The target is the small ribosomal subunit protein bS6 from Bacillota. Its binding site spans a face of beta strands and the adjoining loops, where isoleucines and aromatic side chains lie among charged ones.

Target sequence: MVNKYESIFIISPEVSEDDTKAIVEKIKGVIESHGQLESIDEWGKRKLAYPIKYHNEGYYVLVNFSSEPNFPHELERMYKITDGIIKNIIIKKDK

The starting design is a helical minibinder of 74 residues: SELMKKLERFVELMRRLLKYAKENGDPDIPAIAAAVAKIVMERNGITKEDVKKFVKGLDPEVRKFIEDVLKLMQ

In silico complex, binder last:
Amino acid sequence: MVNKYESIFIISPEVSEDDTKAIVEKIKGVIESHGQLESIDEWGKRKLAYPIKYHNEGYYVLVNFSSEPNFPHELERMYKITDGIIKNIIIKKDK
Amino acid sequence: SELMKKLERFVELMRRLLKYAKENGDPDIPAIAAAVAKIVMERNGITKEDVKKFVKGLDPEVRKFIEDVLKLMQ
């Protein structure tokens, strides 16, 4: 059974451009290994209305993917152990 | 119309963020939603006035969330 998901992850502005791209490629590869990447949008650095983990900015990446229901738990784990990712959300899409 | 379709997609994204915030008790979601709203509105040529008019017909909880998000936009 395959469900559709939407995820946003935010990379610390203190991470270099090269390391930012490396993080994005790592997450892209994890998704491709466990499901189907439908889109990935690097929205870039955006100012936050208020701080998240003491940061006033973040590098925003939006991904849409499909996978088995168990993969989002693994993706969340991968986000949390990846240095430089300061926030993540994963949302199951109903349609 | 093309604008109306874009507004519908924008509102659906905001609905999903609100649902996530409520289910997870996540205090960061309004800040994330404001950043997301700015990007999506800029890319699609949606103004704050377009959104304010469109949300008047929506469920009060969703309308309030979106109005609060517009106030947070930088």
């Amino acid at each position: 059974m395959v469900n559709k998901y939407e995820s946003i992850f935010i990379i610390s502005p203190e991470v270099s451009e090269d390391d930012t791209k490396a993080i994005v490629e790592k997450i892209k590869g994890v998704i491709e290994s466990h499901g189907q990447l439908e889109s990935i949008d690097e929205w870039g650095k955006r100012k936050l209305a208020y701080p998240i983990k003491y940061h006033n900015e973040g590098y925003y990446v939006l991904v849409n993917f499909s996978s088995e229901p168990n993969f989002p738990h693994e993706l969340e784990r991968m986000y949390k152990i990846t240095d430089g990712i300061i926030k993540n959300i994963i949302i199951k899409k109903d349609k | 119309s093309e604008l109306m379709k874009k507004l519908e997609r924008f509102v659906e994204l905001m609905r999903r963020l609100l649902k996530y915030a409520k289910e997870n008790g996540d205090p960061d979601i309004p800040a994330i939603a404001a950043a997301v709203a700015k990007i999506v509105m800029e890319r699609n040529g949606i103004t704050k006035e377009d959104v304010k008019k469109f949300v008047k017909g929506l469920d009060p909880e969703v309308r309030k969330f979106i109005e609060d998000v517009l106030k947070l936009m930088q």

All structures here are predicted, and every binding outcome is computed from them rather than measured.

At the start, the binder's helix 2 runs across the target's W43, R46, Y50, I52 and Y60, while helix 1 meets the target's E6, I89 and I91. The binder's D26 and D28 pair with the target's K87. Each step edits the current lead, meaning the best binder so far.

Does A35Y help or hurt predicted binding? It hurts. The binder's A35, in helix 2, rests against the target's Y60. Tyrosine keeps that contact and also reaches the target's R46, but the binder's I39 loses its own hold on that arginine. The large ring may be crowding its neighbour, and the starting design remains the current lead.

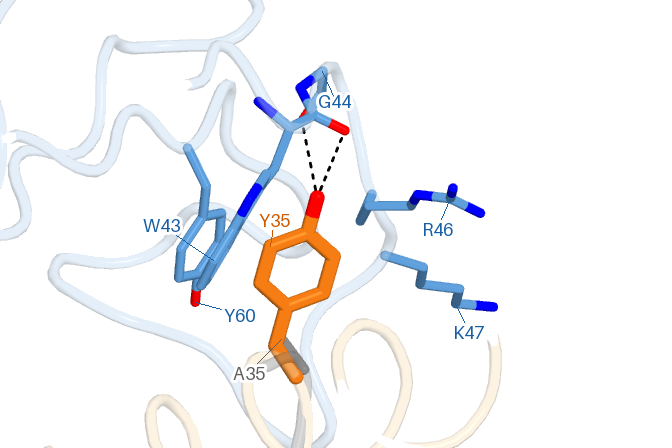
A35Y near the target's W43, R46 and Y60, with the old side chain in gray, the new one in orange and target residues in blue. These views use one predicted model apiece and draw its polar contacts as dashes; the description keeps to bonds found in a majority of the models.

Is the V36A+I39V variant predicted to bind more tightly than the current lead? Yes, far more tightly. Both helix 2 side chains shrink yet keep their partners: A36 meets the target's W43, and V39 its W43 and R46. The binder's I32 also trades the target's I52 for Y60. Less bulk may let the helix settle better, though neither edit can be credited alone. Both are carried forward.

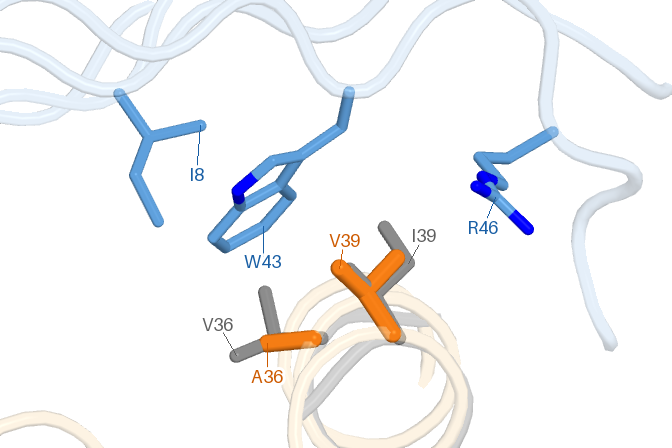
V36A+I39V beside the target's I8, W43 and R46.

Would the L17V variant be expected to bind less well than the current lead? Yes, much less well. L17, in helix 1, only grazes the target's I89 and I91, and valine brushes I91 alone. Elsewhere, the binder's I29 loses the target's I89, and its I32 loses the target's Y60. This suggests that the leucine helps position other interface residues.

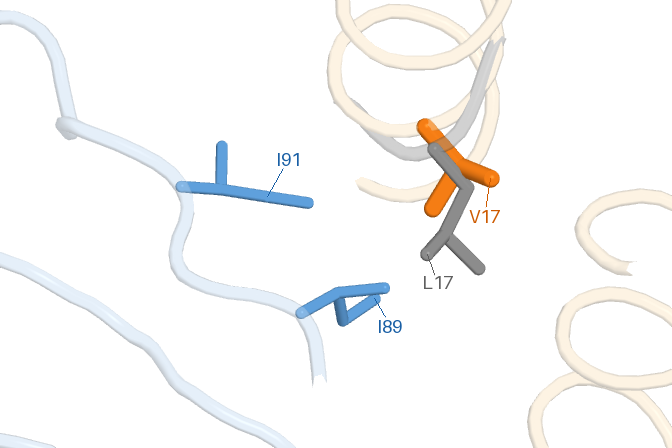
L17V with the target's I89 and I91.

Relative to the current lead, is D28L+I32A modelled as a tighter or a looser binder? Far looser. In helix 2, D28 lies against the target's I52 and forms a salt bridge with its K87, while I32 touches the target's I10, Y60 and K87. The variant cannot be placed reliably on the target, so its contacts are unknown. Losing the charge, the hydrophobic bulk or both could be responsible.

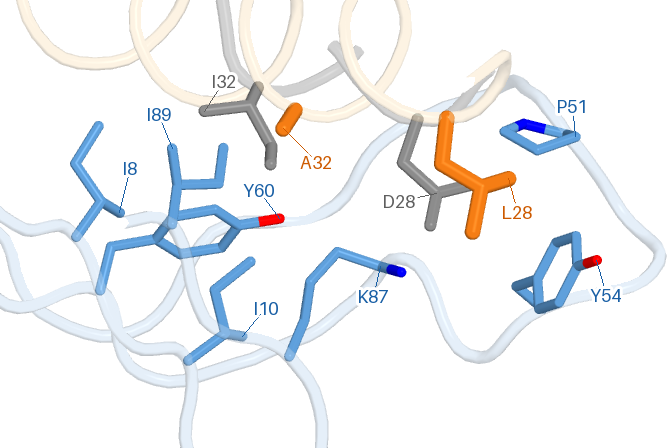
D28L+I32A with target residues including I10, Y60 and K87.

Does L17I improve predicted binding? No, it makes it much worse. Isoleucine keeps only a faint touch on the target's I91, and the binder's I29 and I32 again lose the target's I89 and Y60, respectively. Since isoleucine is as large as leucine, shape is the likelier cause: like valine, it branches next to the backbone, which may fit this helical position poorly.

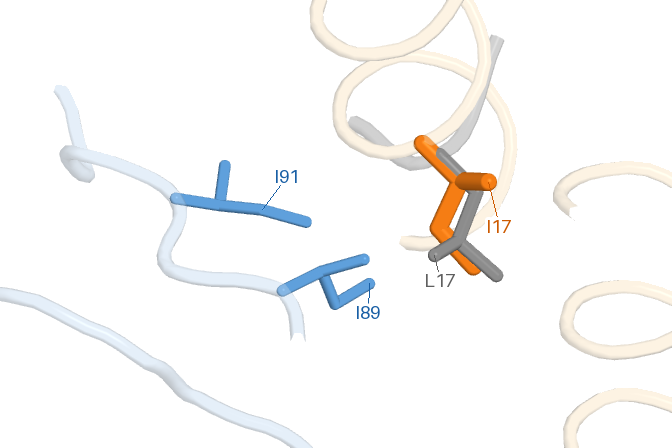
L17I alongside the target's I89 and I91.

What about Y20V, a good or a bad idea for binding? A bad one, as predicted binding drops sharply. The ring of Y20, in helix 1, spans the target's I89 and I91, whereas valine reaches only I91. A short side chain apparently cannot cover this hydrophobic stretch of strand.

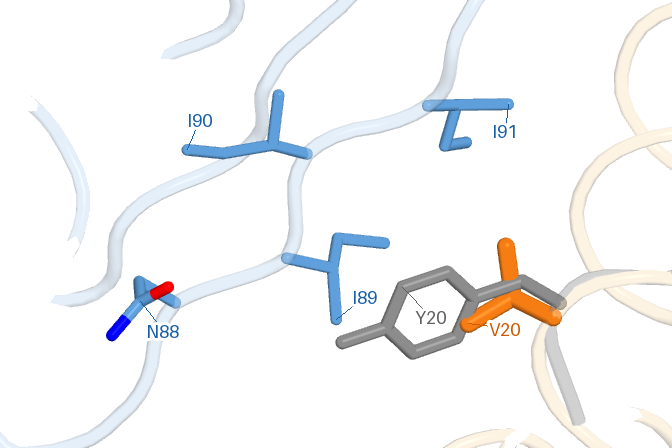
Y20V facing the target's strand from N88 to I91.

Is V39F expected to help or hurt? It hurts badly. Phenylalanine meets the target's W43 and R46, just as valine does, and the binder's I32 even gains a contact with the target's I8. The contacts do not explain the drop, although a large ring may be hard to accommodate on this part of helix 2.

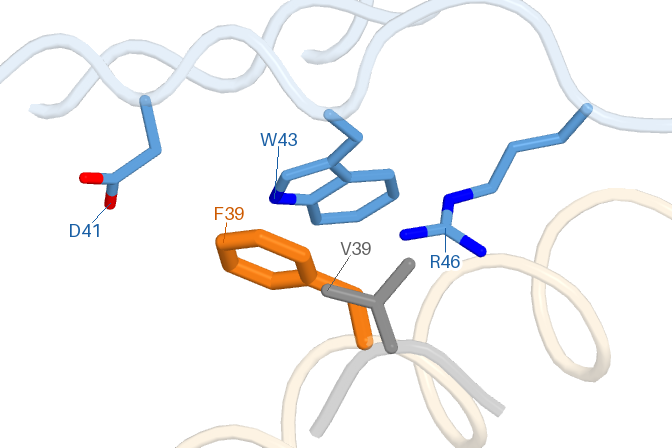
V39F near the target's D41, W43 and R46.

Does V39I+M41F bind more tightly than the current lead in the model? No, less tightly. Restoring isoleucine at position 39 keeps the target's W43 and R46 as partners, while position 41, also in helix 2, has no lasting contact with the target before or after. With the contacts unchanged, the cause is unclear, and either edit could be responsible.

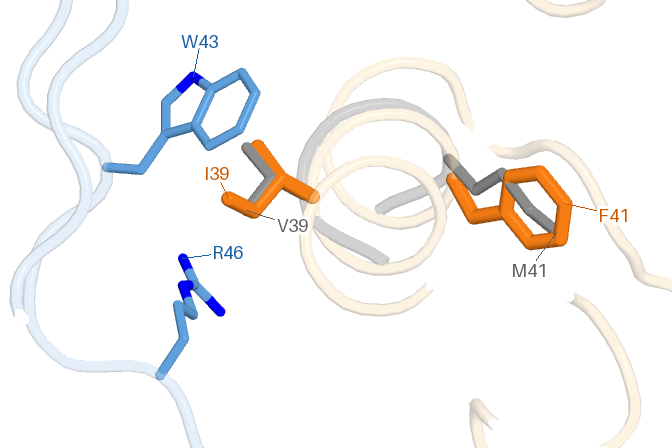
V39I+M41F with the target's W43 and R46.

Would D26F be predicted to bind less well than the current lead? Yes, by a wide margin. D26 sits in the loop between helices 1 and 2 and forms a salt bridge with the target's K87. Phenylalanine instead leans on the target's K87 and I89, and the binder's I32 loses touch with that lysine. The added nonpolar contact seems a poor substitute for the charge pair.

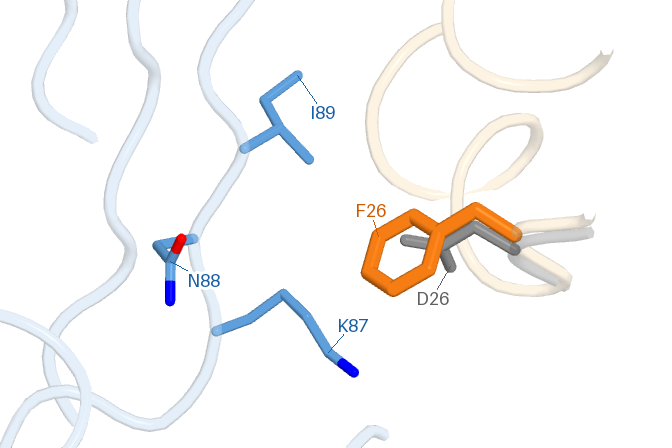
D26F beside the target's K87, N88 and I89.

Compared with the current lead, is Y20M computed to be tighter or looser? Much looser. Methionine is longer than valine, yet it too keeps the target's I91 and loses I89. Together, the two replacements suggest that tyrosine's broad, rigid ring is what lets position 20 cover both isoleucines.

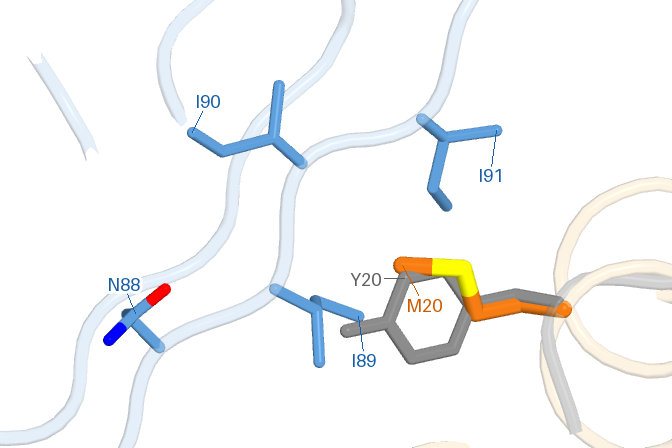
Y20M next to the target's N88, I89, I90 and I91.

Does R16E+A36I improve modelled binding? No, it makes it far worse. R16, in helix 1, forms a salt bridge with the target's E6 and touches its I91 and K93. Glutamate keeps I91 but sets a negative charge beside the negative E6. I36 adds the target's I8 to its W43 contact, while the binder's Y20 loses the target's I91 and its I32 slips from the target's Y60 back to I52. Repulsion and crowding are both plausible causes.

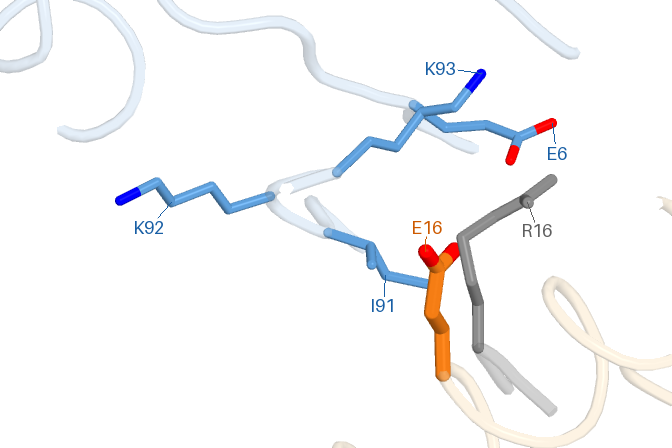
The R16E edit near the target's E6, I91 and K93.

And L13R, good idea or bad? Good, since predicted affinity rises. Leucine at this helix 1 position hardly reaches the target's E6, whereas arginine forms a salt bridge with it, joining the binder's R16. A long, positive side chain probably suits this acidic spot better than a nonpolar one. L13R joins V36A+I39V in the current lead.

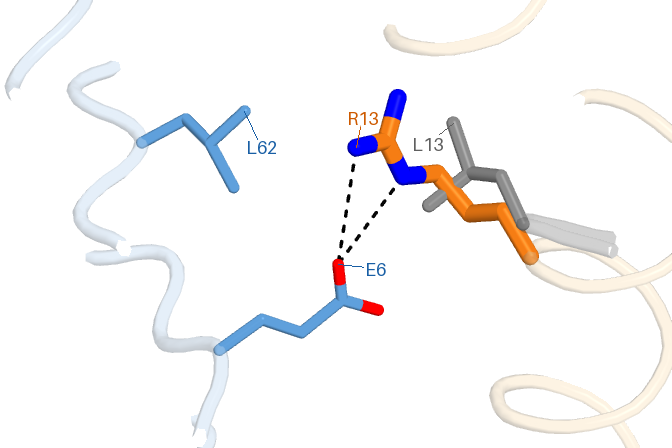
L13R with the target's E6 and L62.

Does D26Y+V39E help or hurt in the prediction? It hurts greatly. Y26 gives up the salt bridge to lie against the target's K87 and I89 and hydrogen bond to the backbone of its N88. E39 keeps the target's W43 and forms a salt bridge with its R46, but the binder's E42 loses its own bridge there. The binder's P30 also leaves the target's Y50. The new contacts apparently fail to repay the losses, though the two edits' effects cannot be separated.

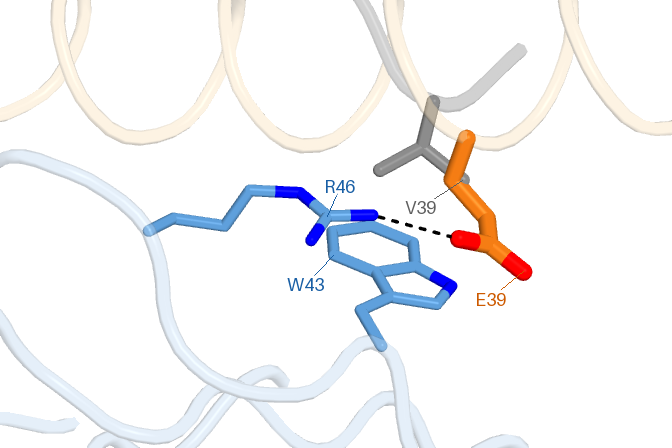
The V39E edit beside the target's W43 and R46.

Is E42L expected to bind more tightly than the current lead? No, about as tightly. The binder's E42, in helix 2, forms a salt bridge with the target's R46, while leucine finds no consistent partner. That bridge seems to contribute little, as is common for charge pairs exposed to water. The current lead keeps its glutamate.

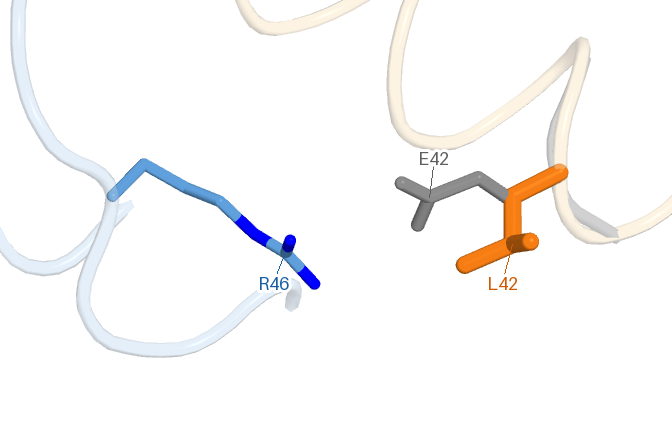
E42L near the target's R46.

Would D26K+D28E bind less well than the current lead in the model? Yes, far less well. E28 preserves the contact with the target's I52 and the salt bridge to its K87, but K26 loses its bridge and merely brushes the target's N88. The binder's I29, P30 and I32 lose the target's I89, Y50 and K87, respectively. Charge reversal near a lysine is a likely culprit, though the longer E28 may contribute.

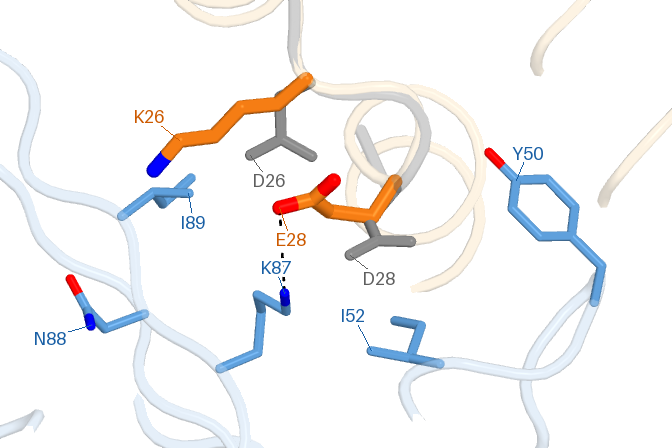
D26K+D28E among the target's Y50, I52, K87, N88 and I89.

Relative to the current lead, is A35T predicted to be tighter or looser? Tighter. Where alanine touches only the target's Y60, threonine nestles against its W43, R46 and Y60 and adds a hydrogen bond to Y60. A compact polar side chain seems to fit a space that the earlier tyrosine may have overfilled. A35T becomes part of the current lead.

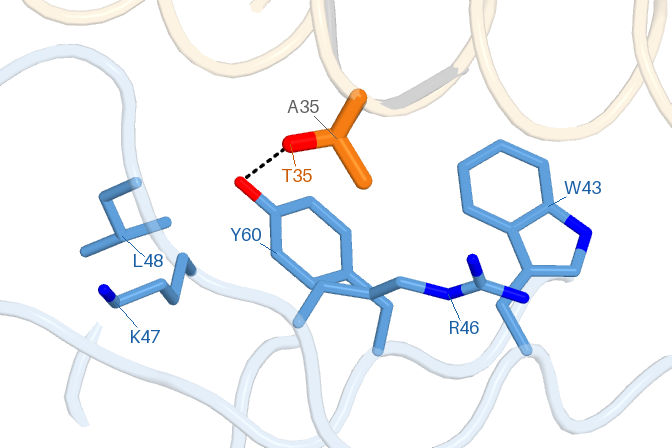
A35T with target residues including W43, R46 and Y60.

Does L72W improve computed binding? No, it makes it worse. L72, in helix 4, rests on the target's loop residues A49 and Y50, while tryptophan makes no stable contact with the target. The bulky ring probably cannot sit where leucine does, so the current lead keeps L72.

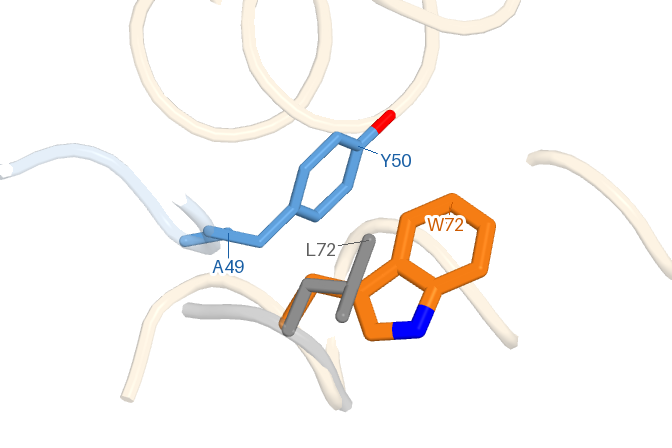
L72W near the target's A49 and Y50.

How about D26W, good or bad for binding? Bad, with a large predicted drop. Tryptophan loses the salt bridge to the target's K87 without settling against anything else on the target, and the binder's I29 loses the target's I89. Like the other replacements at position 26, this points to a preference for a small, negative side chain.

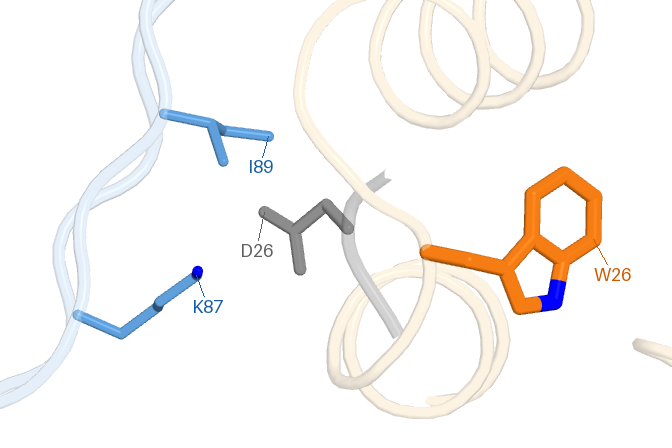
D26W with the target's K87 and I89.

The best design overall carries L13R+A35T+V36A+I39V and is predicted to bind far better than the start, with a confidently modelled interface. Its sequence is: SELMKKLERFVERMRRLLKYAKENGDPDIPAIAATAAKVVMERNGITKEDVKKFVKGLDPEVRKFIEDVLKLMQ

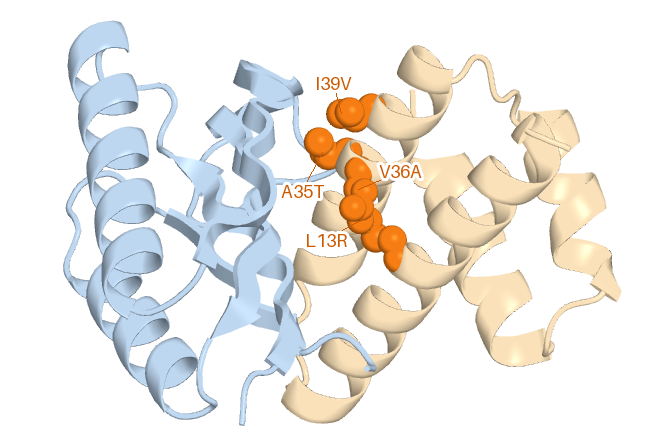
The final complex, with the target in pale blue, the binder in pale orange and the side chains of L13R+A35T+V36A+I39V as orange spheres.

The predictions favor a binder that lays a closely fitted helix across the target's hydrophobic face and matches the charges around it. In helix 2, I32 reaches the target's I10, Y60, K87 and I89, while the backbones of the binder's P27 and A31 hydrogen bond to the target's Y50. Opposite the target's W43, R46 and Y60, compact side chains fare best: a hydrogen-bonding threonine at 35, with alanine at 36 and valine at 39 as a pair. Near the target's I89 and I91, the predictions favor tyrosine at 20 and leucine at 17, and against its A49 and Y50, leucine at 72.

Among charges, they favor arginines at 13 and 16 facing the target's E6 and aspartates at 26 and 28 facing its K87, although 16 and 28 were only changed alongside other positions. The binder's E42 bridge appears dispensable, and the one between its R43 and the target's D41 in the final design is untested. The changes to avoid, by these predictions, are aromatic rings at binder positions 35 and 39, tryptophan at 72, branching next to the backbone at 17, and loss of the ring at 20 or the acid at 26.